The binder covers a patch of the acyl carrier protein from Kroppenstedtia made up of one helix and the loops on either side of it. The helix exposes methionine, leucine and isoleucine side chains, with aspartates around its start and a lysine farther along. The binder is a helical miniprotein of 90 residues. All structures and binding changes described here are computational predictions, not experimental observations.

Target sequence: MTKEKVKQMFIDCFELSMTKDELKDDVALFGPNSPFGLDSMDILKFITIIKDEFQINLGSIRTDTFSTVNQITQTIEEHQGAPAQNS

Starting binder sequence: SREEEMARRMRRMIERFKRFYEENAEEGGDEFRRLYRRHYEIMMRMFEEFLEALRRERDEESEEELARIYEGFFAFLLEFVQGYVALFLQ

Structure prediction before any mutation:
Amino acid sequence: MTKEKVKQMFIDCFELSMTKDELKDDVALFGPNSPFGLDSMDILKFITIIKDEFQINLGSIRTDTFSTVNQITQTIEEHQGAPAQNS
Amino acid sequence: SREEEMARRMRRMIERFKRFYEENAEEGGDEFRRLYRRHYEIMMRMFEEFLEALRRERDEESEEELARIYEGFFAFLLEFVQGYVALFLQ
Repeated sequence: MTKEKVKQMFIDCFELSMTKDELKDDVALFGPNSPFGLDSMDILKFITIIKDEFQINLGSIRTDTFSTVNQITQTIEEHQGAPAQNS
Repeated sequence: SREEEMARRMRRMIERFKRFYEENAEEGGDEFRRLYRRHYEIMMRMFEEFLEALRRERDEESEEELARIYEGFFAFLLEFVQGYVALFLQ
């Protein structure tokens, strides 16, 4: 499942001593409220890992929504499964 | 304490941002250089404002000011990251 994969990738990427079950879906992963001490520059590292694993074009990704496991999972699923909506 | 930790994180972020420039400026060219310098200048001013506020007496207003600057600092760096992603990552 995408969410479980995102959690494992996050834990591995930043070498955290925790399990996927301990990583909450709605906790801020980056920024001033991150319990992991990760800042905005760490987003760049994780974005490239996500791009490579899920083969997504991230050039138009809004990084301000790249904040929690839930938001990242939603972003991945939107790029993989939904047709683009015209506006 | 908590506020001193904030200052340490902000300083670390500035150092990482400087290293990012060193690693990417040649490949990124003038567009990267302009994006970086614009953000760096403002981030340094925000950090200086934070340090000035940190030296004042603590009350509710000063703590709110420190938190606001700190959160704005992260948000501003995130705007740089967004600009970089949009221009240089495809």

At the outset, binder helix 1 lies against target G37, D39, M41, D42 and L44. Binder helix 3 runs from target P32, across S40 and L44, to the target loop spanning G59 to D64. Each design is made from, and compared with, the best sequence so far, called the parent sequence. Mutations always refer to the binder.

I'd call R9E a loser for predicted binding. Binder R9, on helix 1, rests against target G37, whereas the glutamate only grazes target P32. Binder E71 and F74 also lose contacts along that target loop. Reversing the charge near an acidic part of the target may be unfavorable, although the arginine has no salt bridge to lose.

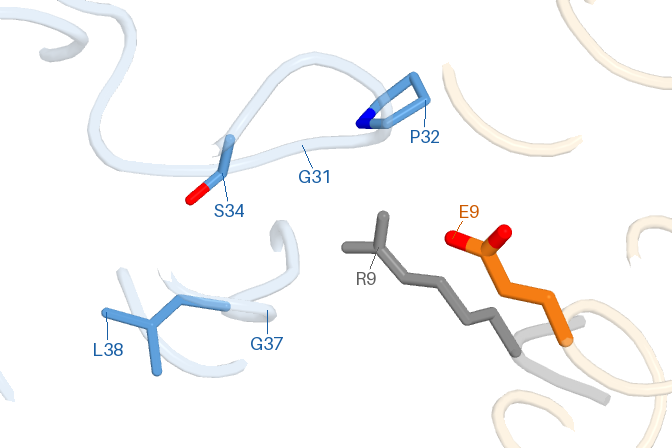
R9E near target G31, P32 and G37, with the old side chain in gray, the new one in orange and target residues in blue. Throughout, dashed lines are the polar contacts of just the one model drawn; the description keeps to bonds found in a majority of the models.

For the L77F/L89F variant, predicted affinity falls relative to the parent sequence. Binder F77 lies on target S40 and M41, just as the leucine does. In the binder's tail, L89 hardly reaches the target, while F89 settles against target I47, T48 and K51 and forms a backbone hydrogen bond with G59. These added contacts do not explain the decline, and neither mutation can be blamed alone.

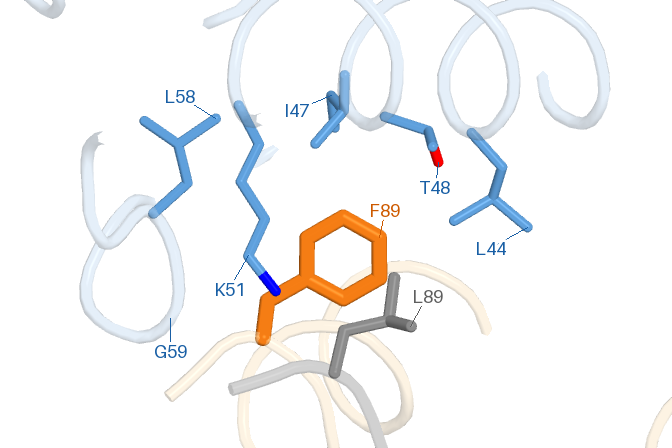
L89F with target L44, I47, T48, K51, L58 and G59.

L89S appears to impair binding in the model. The serine trades leucine's glancing contacts for a backbone hydrogen bond to target N57 and a closer fit against G59, while binder R9 leaves target G37. The cause of the loss is unclear, but a small polar residue at this position does not seem sufficient to help.

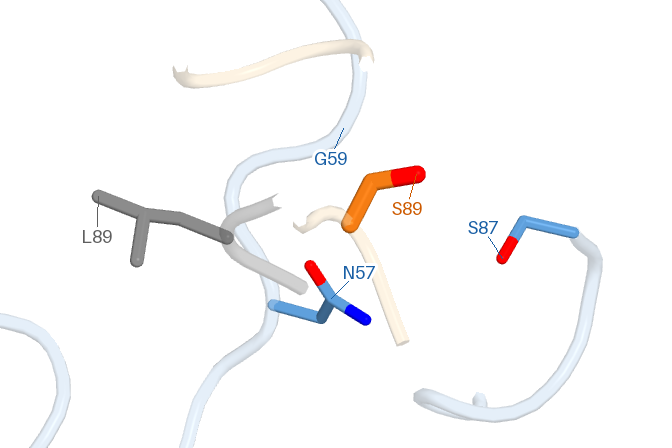
L89S near target N57, G59 and S87, with the old binder superimposed on the new pose.

The modeled complex suggests that F74A loosens binding. Binder F74, on helix 3, spreads over target G31, P32 and D39 and has a backbone hydrogen bond to S40. Alanine keeps only the P32 contact. A methyl group probably leaves too much of this site uncovered while offering no polar interaction in return.

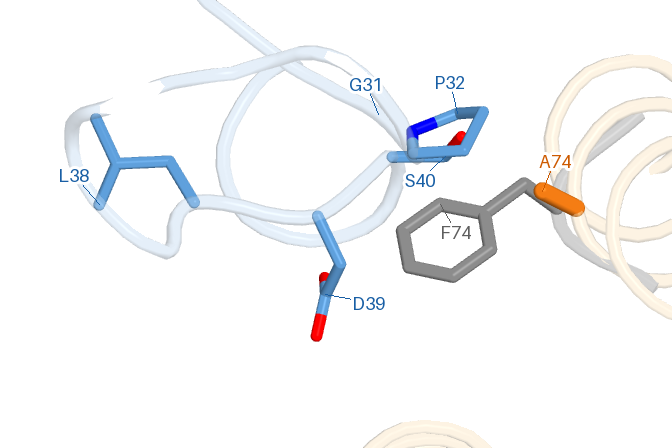
F74A with target G31, P32, L38, D39 and S40.

What A67R/L89D does, basically, is boost predicted binding. Binder D89 forms a salt bridge with target K51 and hydrogen bonds to the backbone of target L58 and G59, anchoring a position that was only loosely engaged. A carboxylate suits a site offering both a positive charge and backbone amides. Binder position 67 has no lasting target contact before or after, so L89D is the likelier cause, though it is not tested alone. This design becomes the parent sequence.

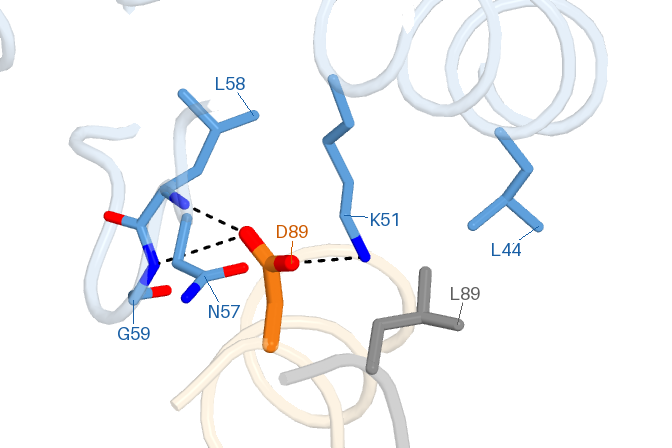
L89D with target L44, K51, N57, L58 and G59.

The F74H variant's engagement with the target is predicted to intensify. Histidine keeps the contacts with target G31, P32 and D39, although the backbone hydrogen bond to S40 disappears. No new contact accounts for the gain; a more polar ring may simply be more at home beside an aspartate and exposed loop backbone. F74H is carried forward.

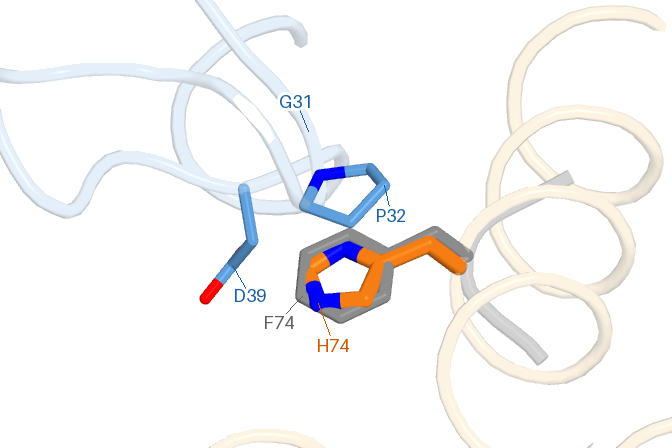
F74H with target G31, P32 and D39.

I'd call H74A a step backward for predicted binding. Alanine again touches only target P32, giving up G31 and D39. A new salt bridge from binder R12 to target D39 evidently does not compensate. Both alanine designs suggest that position 74 needs a side chain able to do more than touch the proline.

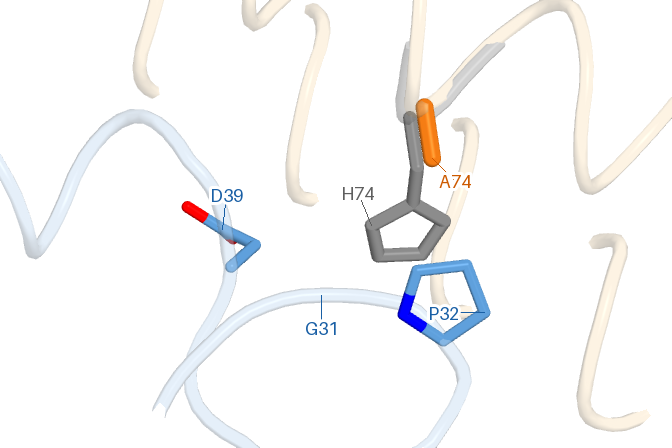
H74A with target G31, P32 and D39.

For the R16K/Y40G/Q82I variant, computed affinity rises. Binder K16 preserves arginine's salt bridges to target D39 and D42 and its contact with M41. Binder I82 gives up glutamine's hydrogen bond to the backbone of target I61 but still lies against I61 and T63, where a branched nonpolar side chain may fit well. Binder position 40, on helix 2, makes no sustained target contact. Elsewhere, binder F80 now reaches target M41, and binder D89 loses some packing. The credit cannot be divided, and all three mutations enter the parent sequence.

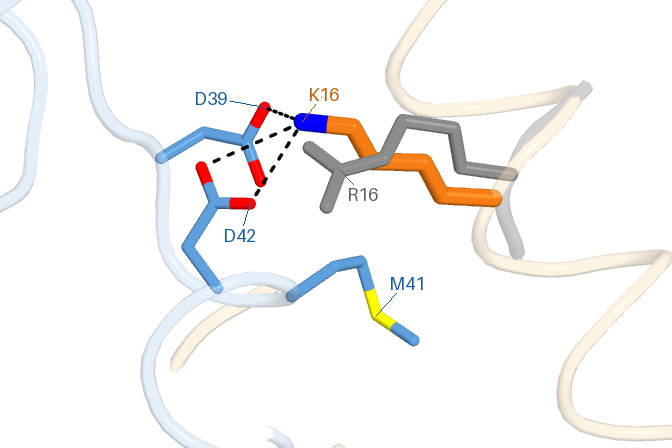
R16K with target D39, M41 and D42.

I69L/L77A appears to have essentially no effect on modeled binding. Binder position 69 is outside the interface. Binder L77 lies on target S40 and M41, and alanine retains only a faint touch on S40. Binder F20 also leaves target M41, while binder D89 gains contacts with target N57 and L58. Either the leucine contributes little or these shifts offset its loss. The parent sequence stays as it is.

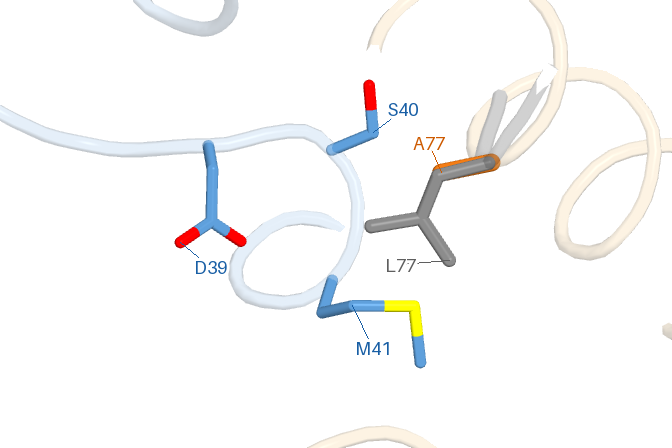
L77A with target D39, S40 and M41.

The modeled complex suggests that M13R greatly loosens binding. Binder M13 rests on target D39, and arginine adds a salt bridge to that residue. However, binder K16 loses its own bridge to D39, and binder H74 loses target G31. The two neighboring positive side chains may compete for one aspartate, so the new ion pair merely displaces an existing one and crowds the site.

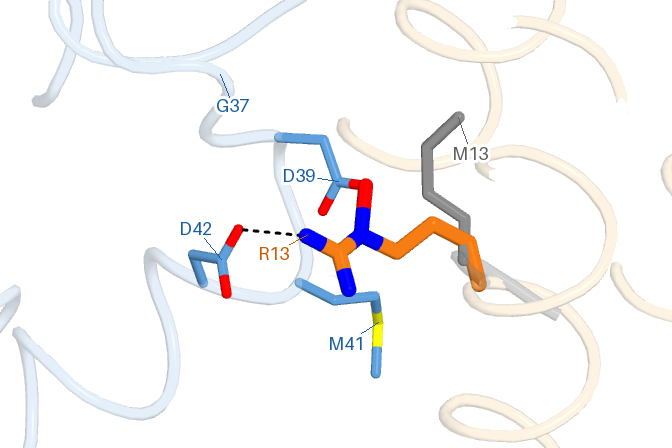
M13R with target G37, D39, M41 and D42.

What F20W/V85A does is sharply reduce predicted binding. Binder W20 contacts the same target residues as phenylalanine, M41 and L44, so the larger ring finds no new partner. Binder A85 keeps target I61 but loses valine's contact with G59. Excess bulk at 20, a gap at 85, or both could be responsible.

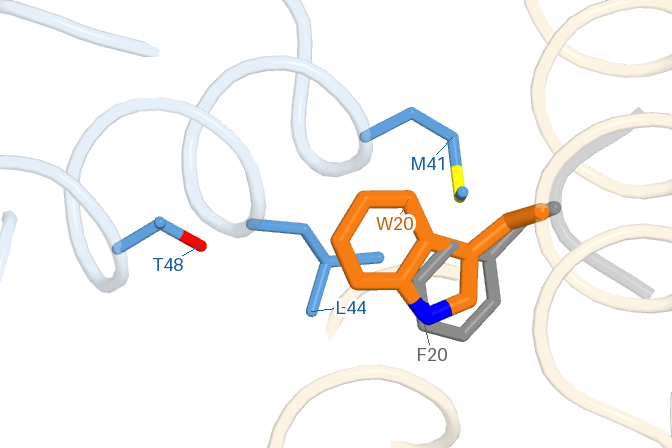
F20W with target M41, L44 and T48.

The L78Q/F80L variant's engagement with the target is expected to fade markedly. Binder Q78 gains a hydrogen bond to the backbone of target T63 but lacks leucine's contact with S40, and binder L80 no longer reaches target M41. Binder F20 also leaves M41, and binder L77 and V81 both leave S40. The likely cost is thinner packing over the start of the target helix, which one hydrogen bond does not repay.

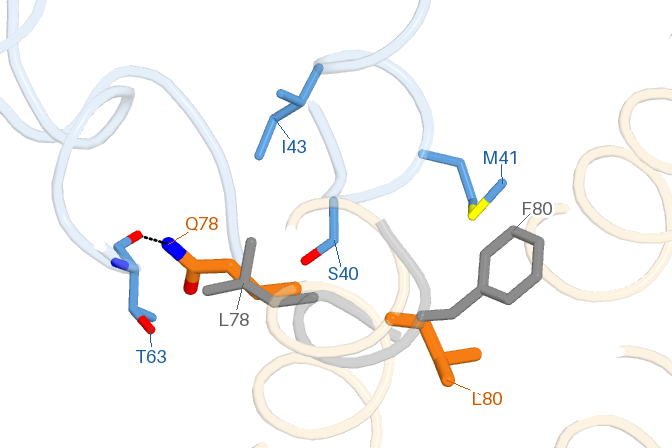
L78Q/F80L with target S40, M41, I43 and T63.

I'd call D59S/L77A neutral for predicted binding. Binder position 59 sits in a loop with no regular target contact. Alanine at 77 again gives up most of leucine's contact with target S40 and M41, and binder D89 again picks up target N57 and L58. The same result with two different companion mutations suggests that the bulk of L77 is dispensable. Neither mutation is kept.

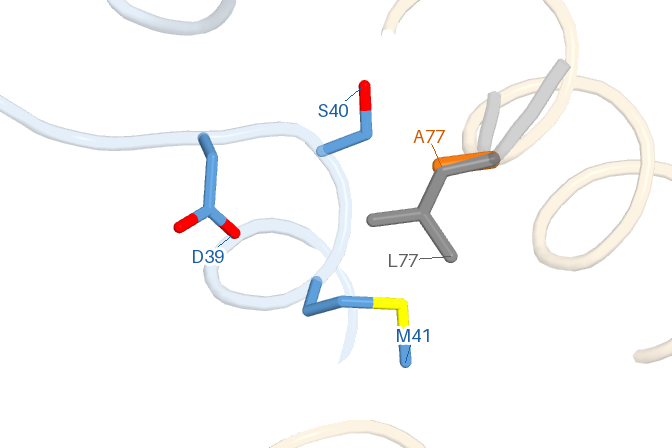
L77A beside target D39, S40 and M41.

For the H74T/A86L variant, computed affinity falls steeply. Binder T74 only skims target P32 and S40, where histidine covers G31, P32 and D39, and binder E71 also leaves P32. Farther along helix 3, binder L86 makes only marginal contact with target L58 and G59, little more than alanine manages, while binder D89 loses its backbone hydrogen bond with G59. Threonine may, like alanine, leave the site at 74 poorly covered, but the added bulk at 86 could also unsettle the tail.

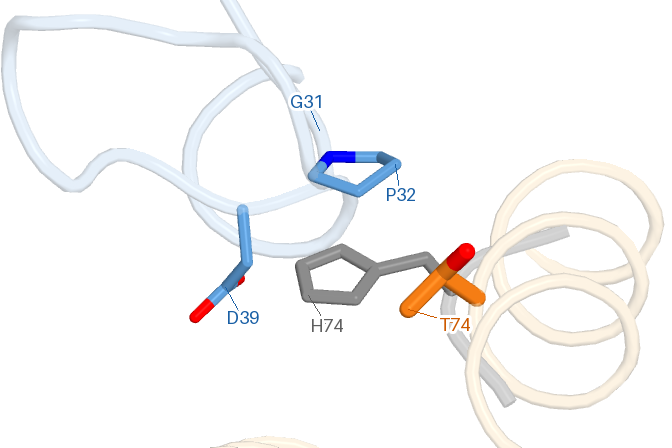
H74T with target G31, P32 and D39.

G28Y appears to make no real difference to modeled binding. Neither glycine nor tyrosine at this position on binder helix 1 engages the target, and the interface contacts are unchanged. The added ring presumably has nothing on the target within reach, and the parent sequence keeps its glycine.

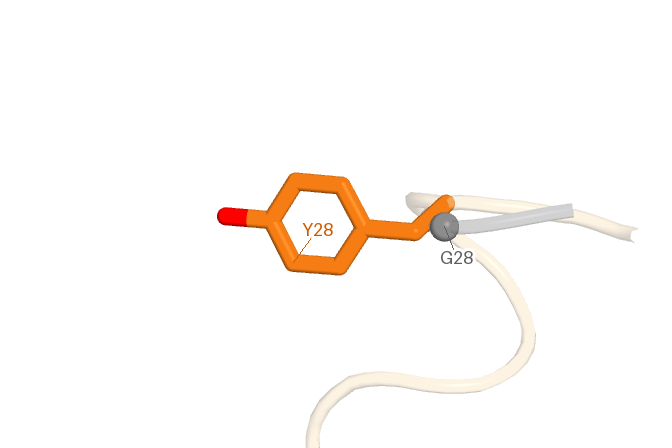
G28Y, with no target residue near enough to be shown.

The modeled complex suggests that Y84F leaves binding about the same. Either ring, on binder helix 3, lies against target L44, so the tyrosine hydroxyl probably adds little. Binder D89 picks up a contact with target N57 without evident benefit. The mutation is not carried forward.

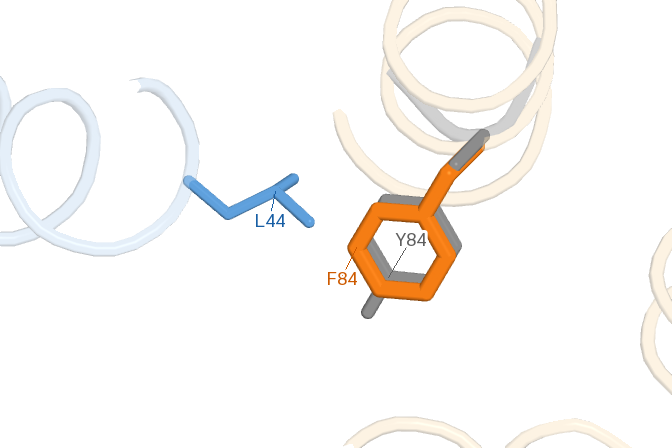
Y84F with target L44.

What I82W/D89F/Q90T does is greatly reduce predicted binding. Binder W82 extends its contacts to target F66, and binder F89 lies against target I47, K51 and L58. In exchange, the salt bridge to K51 and the hydrogen bonds to target L58 and G59 vanish, as does the backbone hydrogen bond from binder position 90 to target N57. Losing the tail's polar attachments is a plausible cause, consistent with the earlier design containing F89. The tryptophan may share the blame, since nearby binder L78 loses target T63.

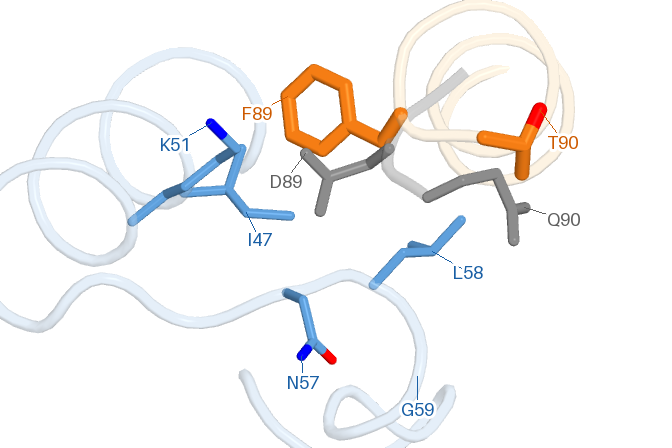
D89F/Q90T with target I47, K51, N57, L58 and G59.

The L77D/I82L variant's engagement with the target is predicted to fade sharply. Binder D77 hydrogen bonds to target S40 but places a charge against the nonpolar side chain of M41. Binder L82 keeps target I61 and T63 and adds R62. Meanwhile binder H74 loses target D39, and binder D89 loses its backbone bond with target G59. Since alanine is tolerated at 77, partly burying a carboxylate there seems a likelier problem than removing the leucine, though the altered branching at 82 cannot be excluded.

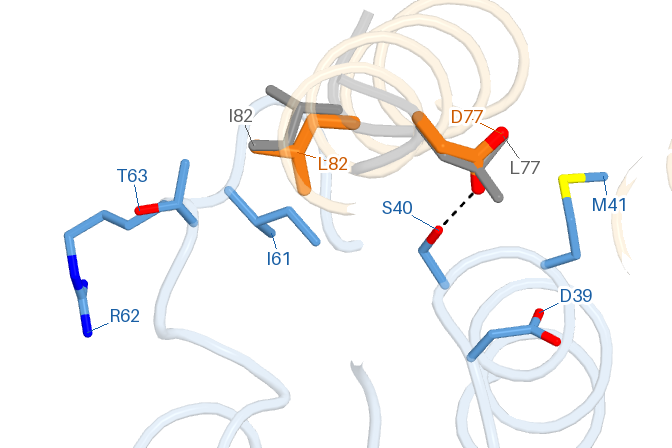
L77D/I82L with target D39, S40, M41, I61, R62 and T63.

I'd call H74D/Y84M a winner for predicted binding. Binder D74 keeps target P32 and exchanges histidine's contacts with G31 and D39 for hydrogen bonds to both the backbone and side chain of S40. That serine begins the target helix, where free backbone amides typically welcome a carboxylate. This may be why aspartate can do without the ring's contacts when alanine and threonine apparently cannot. Binder M84 only brushes target L44, less than tyrosine does, while binder M13, K16 and I82 gain contacts with target M41, D42 and R62, respectively. H74D looks the likelier contributor, but it is not isolated, and both mutations are kept.

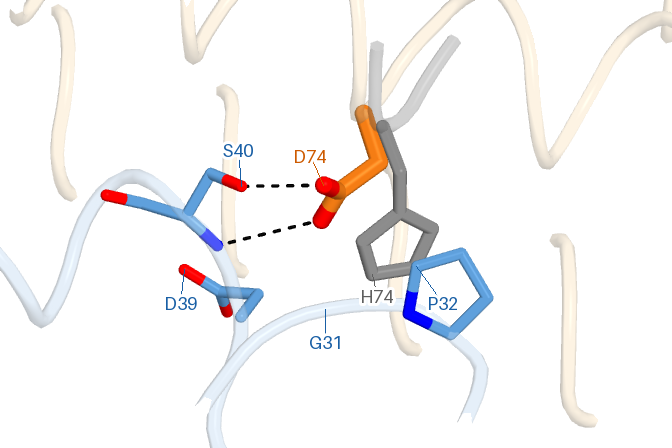
H74D with target G31, P32, D39 and S40.

That design is the best overall. It differs from the start by R16K/Y40G/A67R/F74D/Q82I/Y84M/L89D, is predicted to bind far better, and has a confidently modeled interface.

Final binder sequence: SREEEMARRMRRMIEKFKRFYEENAEEGGDEFRRLYRRHGEIMMRMFEEFLEALRRERDEESEEELRRIYEGFDAFLLEFVIGMVALFDQ

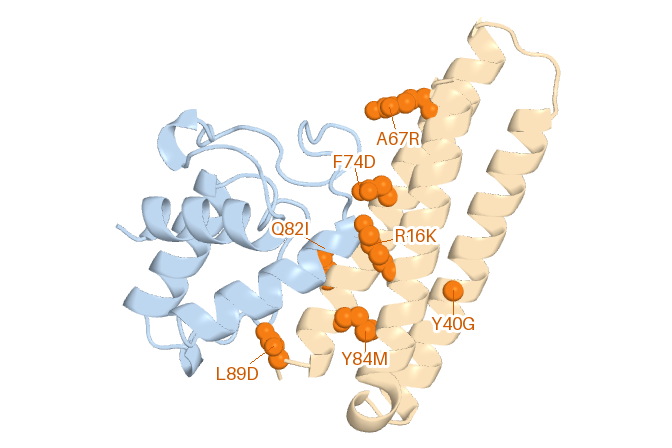
The whole final complex, with the target in pale blue, the binder in pale orange and side chains that differ from the start as orange spheres.

The predictions favor a nonpolar center with well-placed polar anchors around it. The anchors are an aspartate at binder 74 for the start of the target helix at S40, an aspartate at binder 89 for target K51 and the L58 and G59 backbone, and a positive side chain at binder 16 for target D39 and D42. In the center, binder M13, F17, L77 and F80 surround target M41, and binder F20 and V81 cover target L44. Aliphatic side chains at binder 78, 82 and 85 meet the target loop from I61 to T63. Binder position 28 tolerates tyrosine, 84 accepts other nonpolar side chains, and 77 can shrink to alanine.

The predictions disfavor glutamate at binder 9, arginine at 13, alanine at 74 and serine at 89. On the weaker evidence of combined mutations, they also argue against threonine at 74, aspartate at 77, phenylalanine at 89, tryptophan at 20 or 82, and smaller or more polar side chains at 78, 80 and 85. Added bulk or a new polar bond tends not to pay when it costs an existing anchor or the packing around target S40 and M41.